User: What is the target, and where does the antibody sit on it?

Model: It is the molybdopterin synthase sulfur carrier subunit from Pseudoalteromonas. The antibody's variable domains cover a helical stretch and the neighbouring strand and loops. None of these binders has been made or assayed, so every structure and binding effect is a prediction.

User: The target sequence is: MNKILFFAQLRERLECENVLIDVSGLSVSELREFLAQKNEHWKTWILDKDVLVAINQTLAAGDSRIESGDEIAMFPPVTGG

The starting antibody is: VH: EVQLVQSGAEVKKPGASVKVSCKASGYTFTNYILYWVRQAPGQGLEWIGEIFPKAGHTNFNEKFKSRATLTVDTSTSTAYLELSSLRSEDTAVYYCARIGEDTYWGQGTLVTVSS VL: DIQMTQSPSSLSASVGDRVTITCKASQNVKRVLAWFQQKPGKAPKGLIRSASTLESGVPSRFSGSGSGTDFTLTISSLQPEDFATYYCQQDLYIPSTFGQGTKVEIK

Predicted complex (target, then binder):
């Protein structure tokens, strides 16, 4: 079981602070695809736009694998300005 | 022309297992989640579980988790539901369905469990 | 598990009538709600996803609305081919759950 937390503009756009769902075994890139299919309203913000993902408070690459019990944070990238 | 074609009807005795296939065509099989859903005669729809073929990732309705196995063969674009320790209350039409955009359903597979 | 309760369980209406079917979730399911049509002896057919998005090829007389716990499917002008049972489904939480169905009968 995994807790997925959404922060900043992502939380506002998804209208959701967090979900509790088993996504163990997925890579970060696969997680984004999975969530977008589960909730089509989220597709623009989770899949079509850039998203930063941290696994247990450490930034993760797209090919990073999720394990059972991992806490996942998702948030928009900070861009210059 | 997305199509999901399921295997034929099955008659089983209590305690046996059944394996239902769902062959997909018309889309990139590994990119879309597949659901398995059943409908007992004269009843509503009941979700069994899901599989994401790209990762082999599965989630189950707890009711079925101890008896159901979901697998895929990506080389043939085919998904499988195996249900073990069958009982008469498992008599139903079993469907596969693709989600992720427009939904597509297989034609259904009747599984009859009788002594 | 999240219970999905549909109202009414069945209805009869005339061709041309406006038909409204409601679906209530026992918990907030955001907008992750779909509507399906099923005719006797056939597989379900998708109508609406994400509460209000019409699936491809679905006639424009079908529409969906709502969010959270209360959802509505509307058929603006009932046609003879709309005789069927209609189901709502929440898909935010596992297990995904369906309403008990609403049978629509046409004279």

How do I follow the steps?

Model: Numbering is sequential along each chain, with no antibody scheme. Antibody residues are marked heavy-chain or light-chain. Each step makes one substitution in the template, the best design so far, and is compared with it.

User: Heavy-chain Y35 hydrogen-bonds to target K38. Is Y35K predicted to weaken binding?

Model: No, to strengthen it, and this becomes the template. The lysine makes no steady contact, and heavy-chain E50 loses its salt bridge to target K38. However, light-chain V32 and D91 gain contacts with that residue, and light-chain R31 pairs with target E15. Removing the ring may let the light chain settle closer.

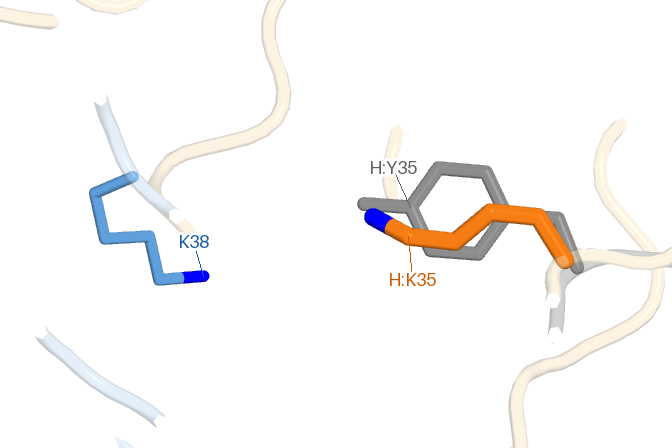
Heavy-chain Y35K beside target K38, with the old side chain gray, the new one orange and target residues blue. Dashes in these pictures mark polar contacts in a single prediction; the discussion ignores those that don't recur across predictions.

User: Heavy-chain N59, in CDR-H2, only grazes target D22 and F34. Which way does predicted binding move with N59L?

Model: Upward, so the template takes it on. Leucine rests against target I21, D22 and F34, and the salt bridge from heavy-chain E50 returns. This largely hydrophobic patch probably suits leucine better than a polar amide.

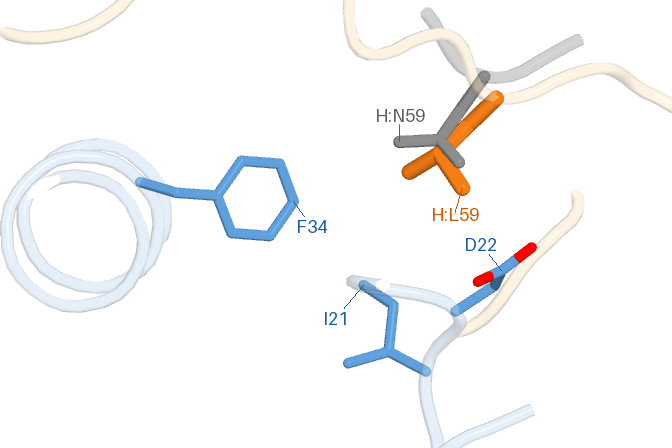
Heavy-chain N59L with target I21, D22 and F34.

User: Heavy-chain I33, in CDR-H1, lies against target F34 and Q37, with a backbone hydrogen bond to Q37. What is the expected outcome of I33L?

Model: Likely comparable to the template, which stays. Leucine keeps all those contacts, so another branched side chain of this size seems to fit.

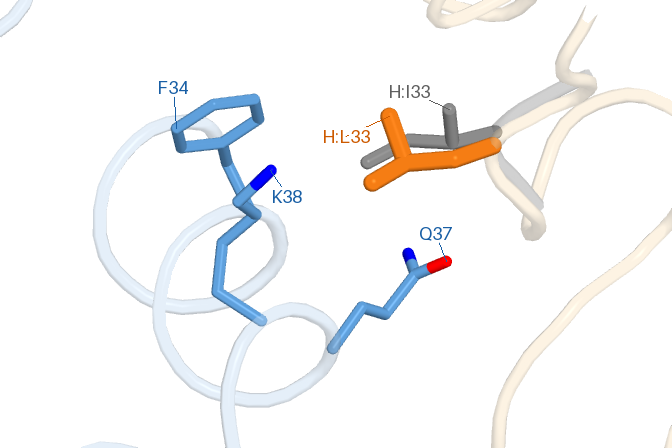
Heavy-chain I33L with target F34, Q37 and K38.

User: Heavy-chain A55 brushes target L26 and E30. Up, down or flat: what is predicted for A55R?

Model: Down, sharply. Arginine forms a salt bridge with target E30 but comes near target R65, and heavy-chain F52 loses its packing on target E30 and E33. Repulsion and crowding probably outweigh the new charge pair.

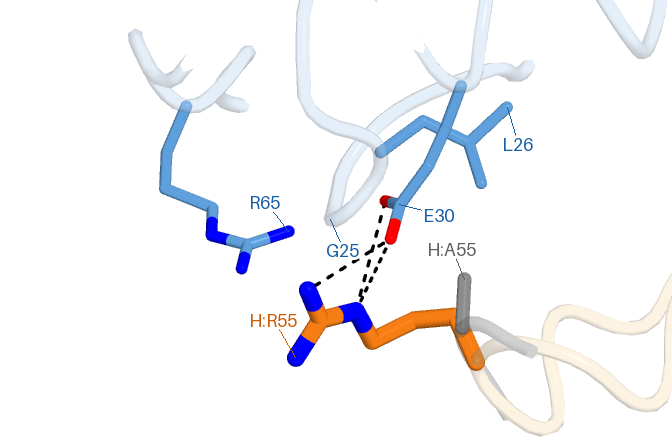
Heavy-chain A55R with target G25, L26, E30 and R65.

User: Light-chain Y93, in CDR-L3, hardly reaches target L20. Is the target expected to be held less tightly after Y93S?

Model: No, about equally tightly, and the template stands. Serine makes no lasting contact, which suggests the ring adds little.

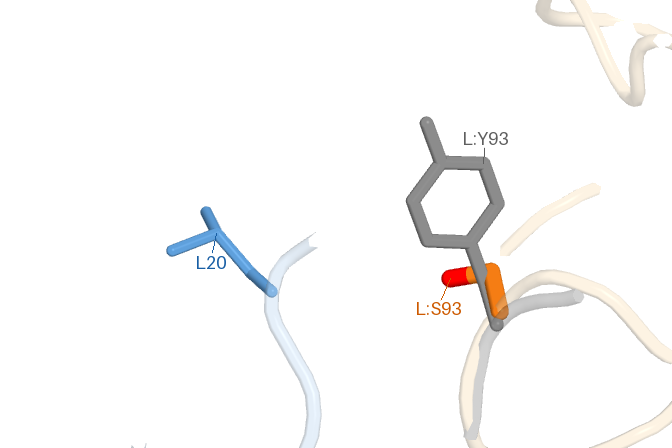
Light-chain Y93S with target L20.

User: Heavy-chain I99, in CDR-H3, skims target Q37. Does I99A weaken binding in the prediction?

Model: No, binding looks unaffected, so it is not kept. Alanine makes the same faint contact, and the extra bulk appears unnecessary.

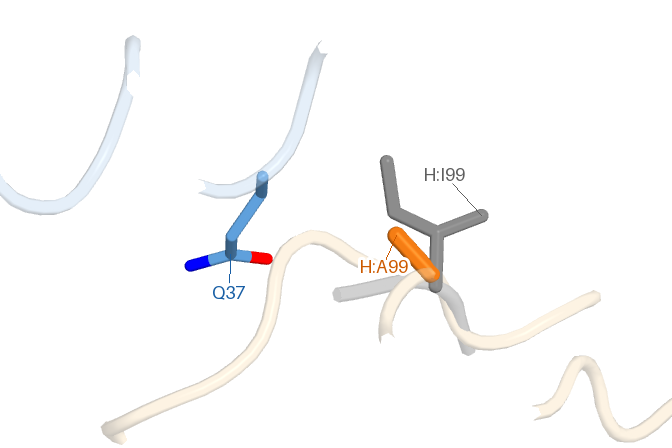
Heavy-chain I99A with target Q37.

User: Light-chain D91 forms a salt bridge with target K38. In which direction does computed binding go with D91G?

Model: Steeply downward. Glycine loses the contact and the antibody shifts. The bridge from heavy-chain E50 to target K38 also goes, as do light-chain contacts with target N39. The aspartate probably anchors this side of the interface.

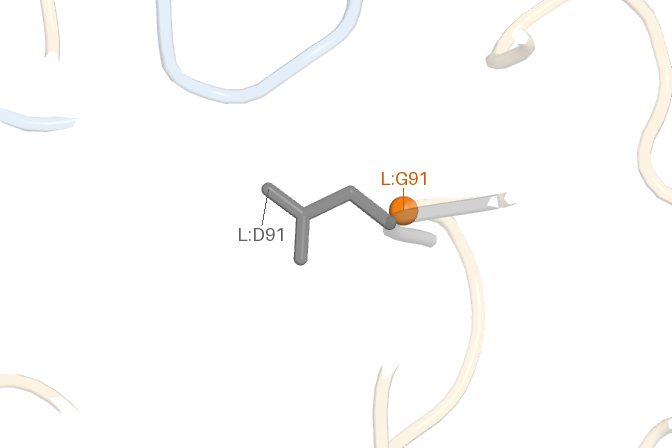
Light-chain D91G, with the old binder laid onto the new pose and no target residue near enough to draw.

User: Light-chain I94 leans on target I21. How is I94T expected to compare with the template?

Model: Binding is likely improved, and this is the new template. Threonine has no steady contact, while heavy-chain K54 gains packing on target E30 and light-chain V32 on target K38. A smaller, more polar residue may let the antibody seat better, though the contacts give no clear cause.

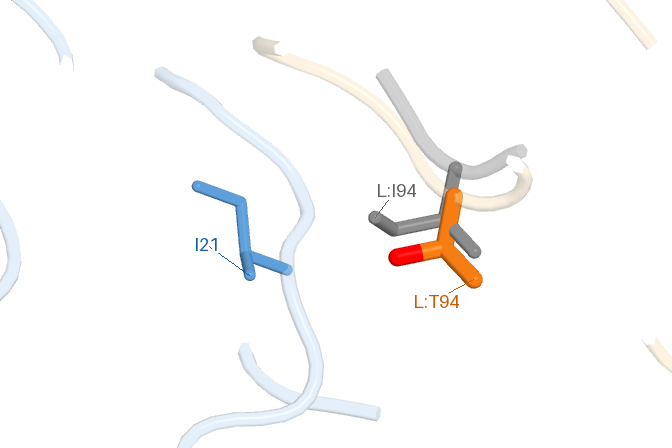
Light-chain I94T with target I21.

User: Heavy-chain L59 now touches target D22 and F34. Is the prediction for L59I up, down or flat?

Model: Down. Isoleucine touches target I21 and F34 but leaves D22, and heavy-chain K54 slips off target E30. The two side chains are isomers, so shape probably matters here as well as hydrophobicity.

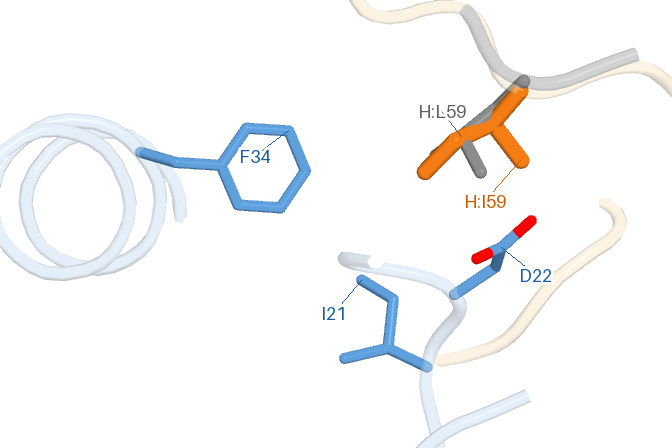
Heavy-chain L59I with target I21, D22 and F34.

User: Heavy-chain G100 has only a glancing contact with target Q37. Is the modelled grip looser after G100A?

Model: No, it is about the same, and glycine stays. The added methyl sits against target Q37, apparently too small a gain to matter.

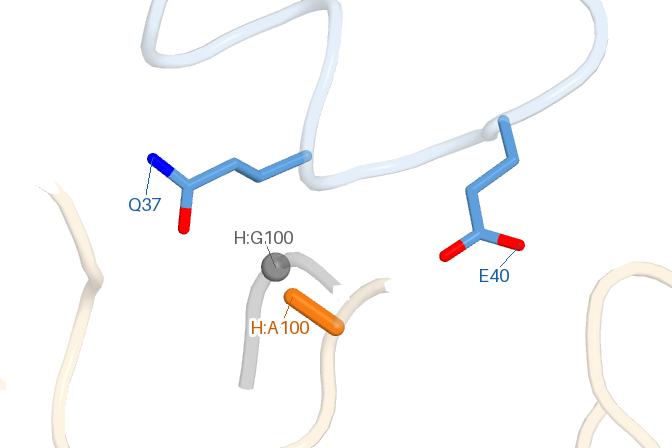
Heavy-chain G100A with target Q37 and E40.

User: Heavy-chain I33 still packs against target F34 and Q37. Is I33Y expected to weaken binding?

Model: Yes, it is. Tyrosine keeps target F34 and the backbone hydrogen bond but loses the packing on Q37. Heavy-chain E50, K54 and H57 each lose a contact too, so the ring may be too bulky.

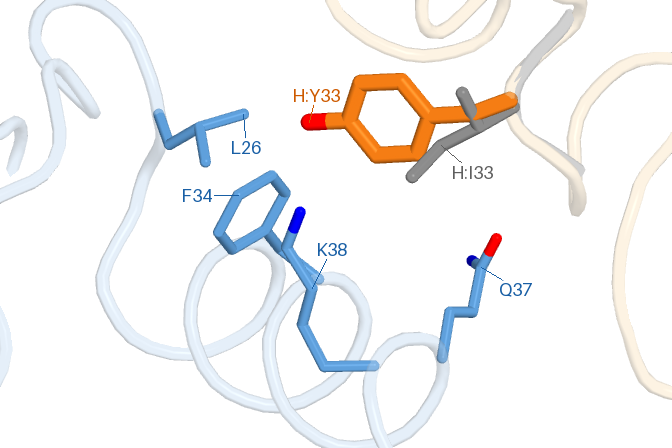
Heavy-chain I33Y with target L26, F34, Q37 and K38.

User: In this template, light-chain Y93 rests on target V19. Where does predicted binding move with Y93L?

Model: Nowhere; it stays flat, and tyrosine remains. Leucine makes no steady contact, while light-chain V32 and T53 come off target K38 and E40. These contacts seem dispensable.

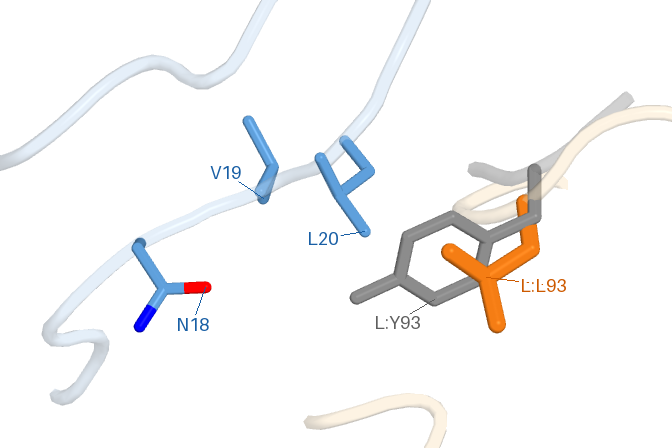
Light-chain Y93L with target N18, V19 and L20.

User: Light-chain R49, a framework residue, has a salt bridge to target E40. What outcome is expected for R49P?

Model: Likely comparable, leaving the template unchanged. Proline scarcely meets target E40, heavy-chain E101 comes close to that like charge, and heavy-chain E50 loses its bridge to target K38. The contacts do not explain why this costs so little.

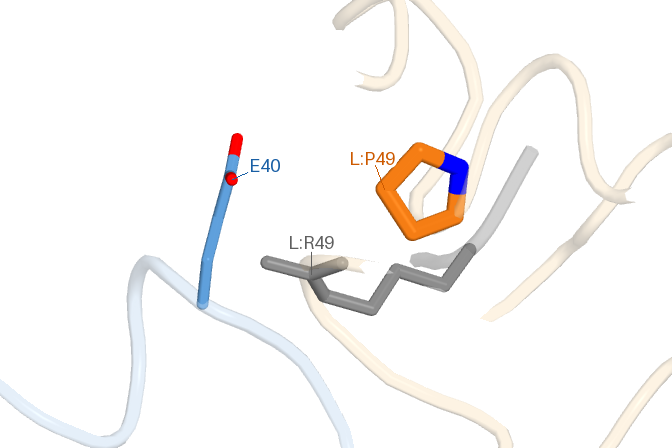
Light-chain R49P with target E40.

User: Back at heavy-chain I33, against target F34 and Q37, does I33M send computed binding up, down or leave it flat?

Model: Down, by a wide margin. Like tyrosine, methionine keeps target F34 and the backbone bond but loses the packing on Q37. Heavy-chain K35 also ends up near the like-charged target K38. A compact, branched side chain seems to fit this spot best.

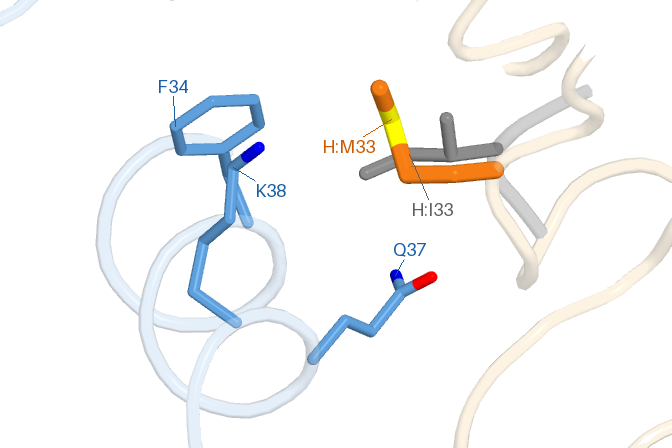
Heavy-chain I33M with target F34, Q37 and K38.

User: Heavy-chain F52, in CDR-H2, lies across target L26, E30, E33 and F34. Is the target predicted to be bound less tightly after F52L?

Model: Yes, much less tightly. Leucine only brushes target L26, and heavy-chain K54 loses its packing on target E33. The broad, flat ring probably covers the helix in a way leucine cannot.

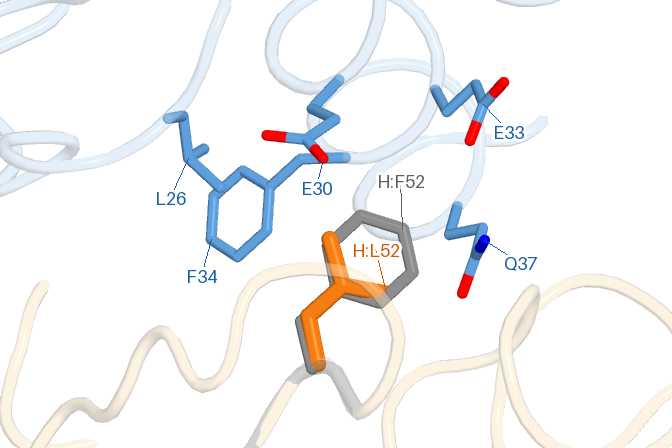
Heavy-chain F52L with target L26, E30, E33, F34 and Q37.

User: Light-chain Y93 still sits on target V19. Does Y93R weaken predicted binding?

Model: Yes, greatly. Arginine finds no steady partner, and the same contacts vanish as with leucine, so they do not explain the drop. Since serine and leucine are tolerated, the positive charge or the length may be responsible.

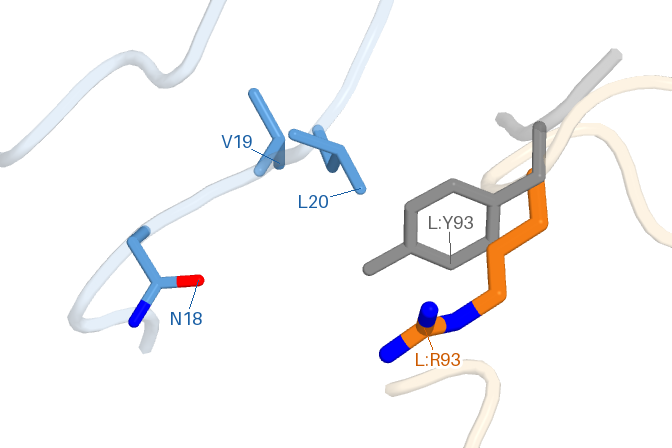
Light-chain Y93R with target N18, V19 and L20.

User: Which design comes out best overall?

Model: The one with heavy-chain Y35K and N59L and light-chain I94T. It is predicted to bind far better than the start, with a confidently modelled interface.

Its sequence is: VH: EVQLVQSGAEVKKPGASVKVSCKASGYTFTNYILKWVRQAPGQGLEWIGEIFPKAGHTLFNEKFKSRATLTVDTSTSTAYLELSSLRSEDTAVYYCARIGEDTYWGQGTLVTVSS VL: DIQMTQSPSSLSASVGDRVTITCKASQNVKRVLAWFQQKPGKAPKGLIRSASTLESGVPSRFSGSGSGTDFTLTISSLQPEDFATYYCQQDLYTPSTFGQGTKVEIK

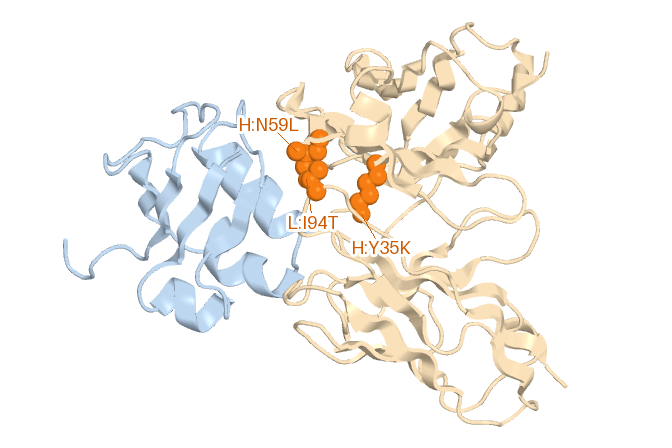
The whole final complex, with the target pale blue, the binder pale orange and side chains that differ from the start as orange spheres.

User: What does this target want from a binder?

Model: The predictions favor close packing around target F34: an aromatic ring at heavy-chain 52, isoleucine or leucine at heavy-chain 33, and leucine at heavy-chain 59. They favor aspartate at light-chain 91 to pair with target K38, whereas the salt bridge to target E40 looks optional. Lysine at heavy-chain 35 and threonine at light-chain 94 are preferred to the starting residues, although neither steadily touches the target.

They argue against arginine at heavy-chain 55 or light-chain 93, tyrosine or methionine at heavy-chain 33, and isoleucine at heavy-chain 59. Above all, they favor leaving the heavy-chain F52 ring and the light-chain D91 charge in place.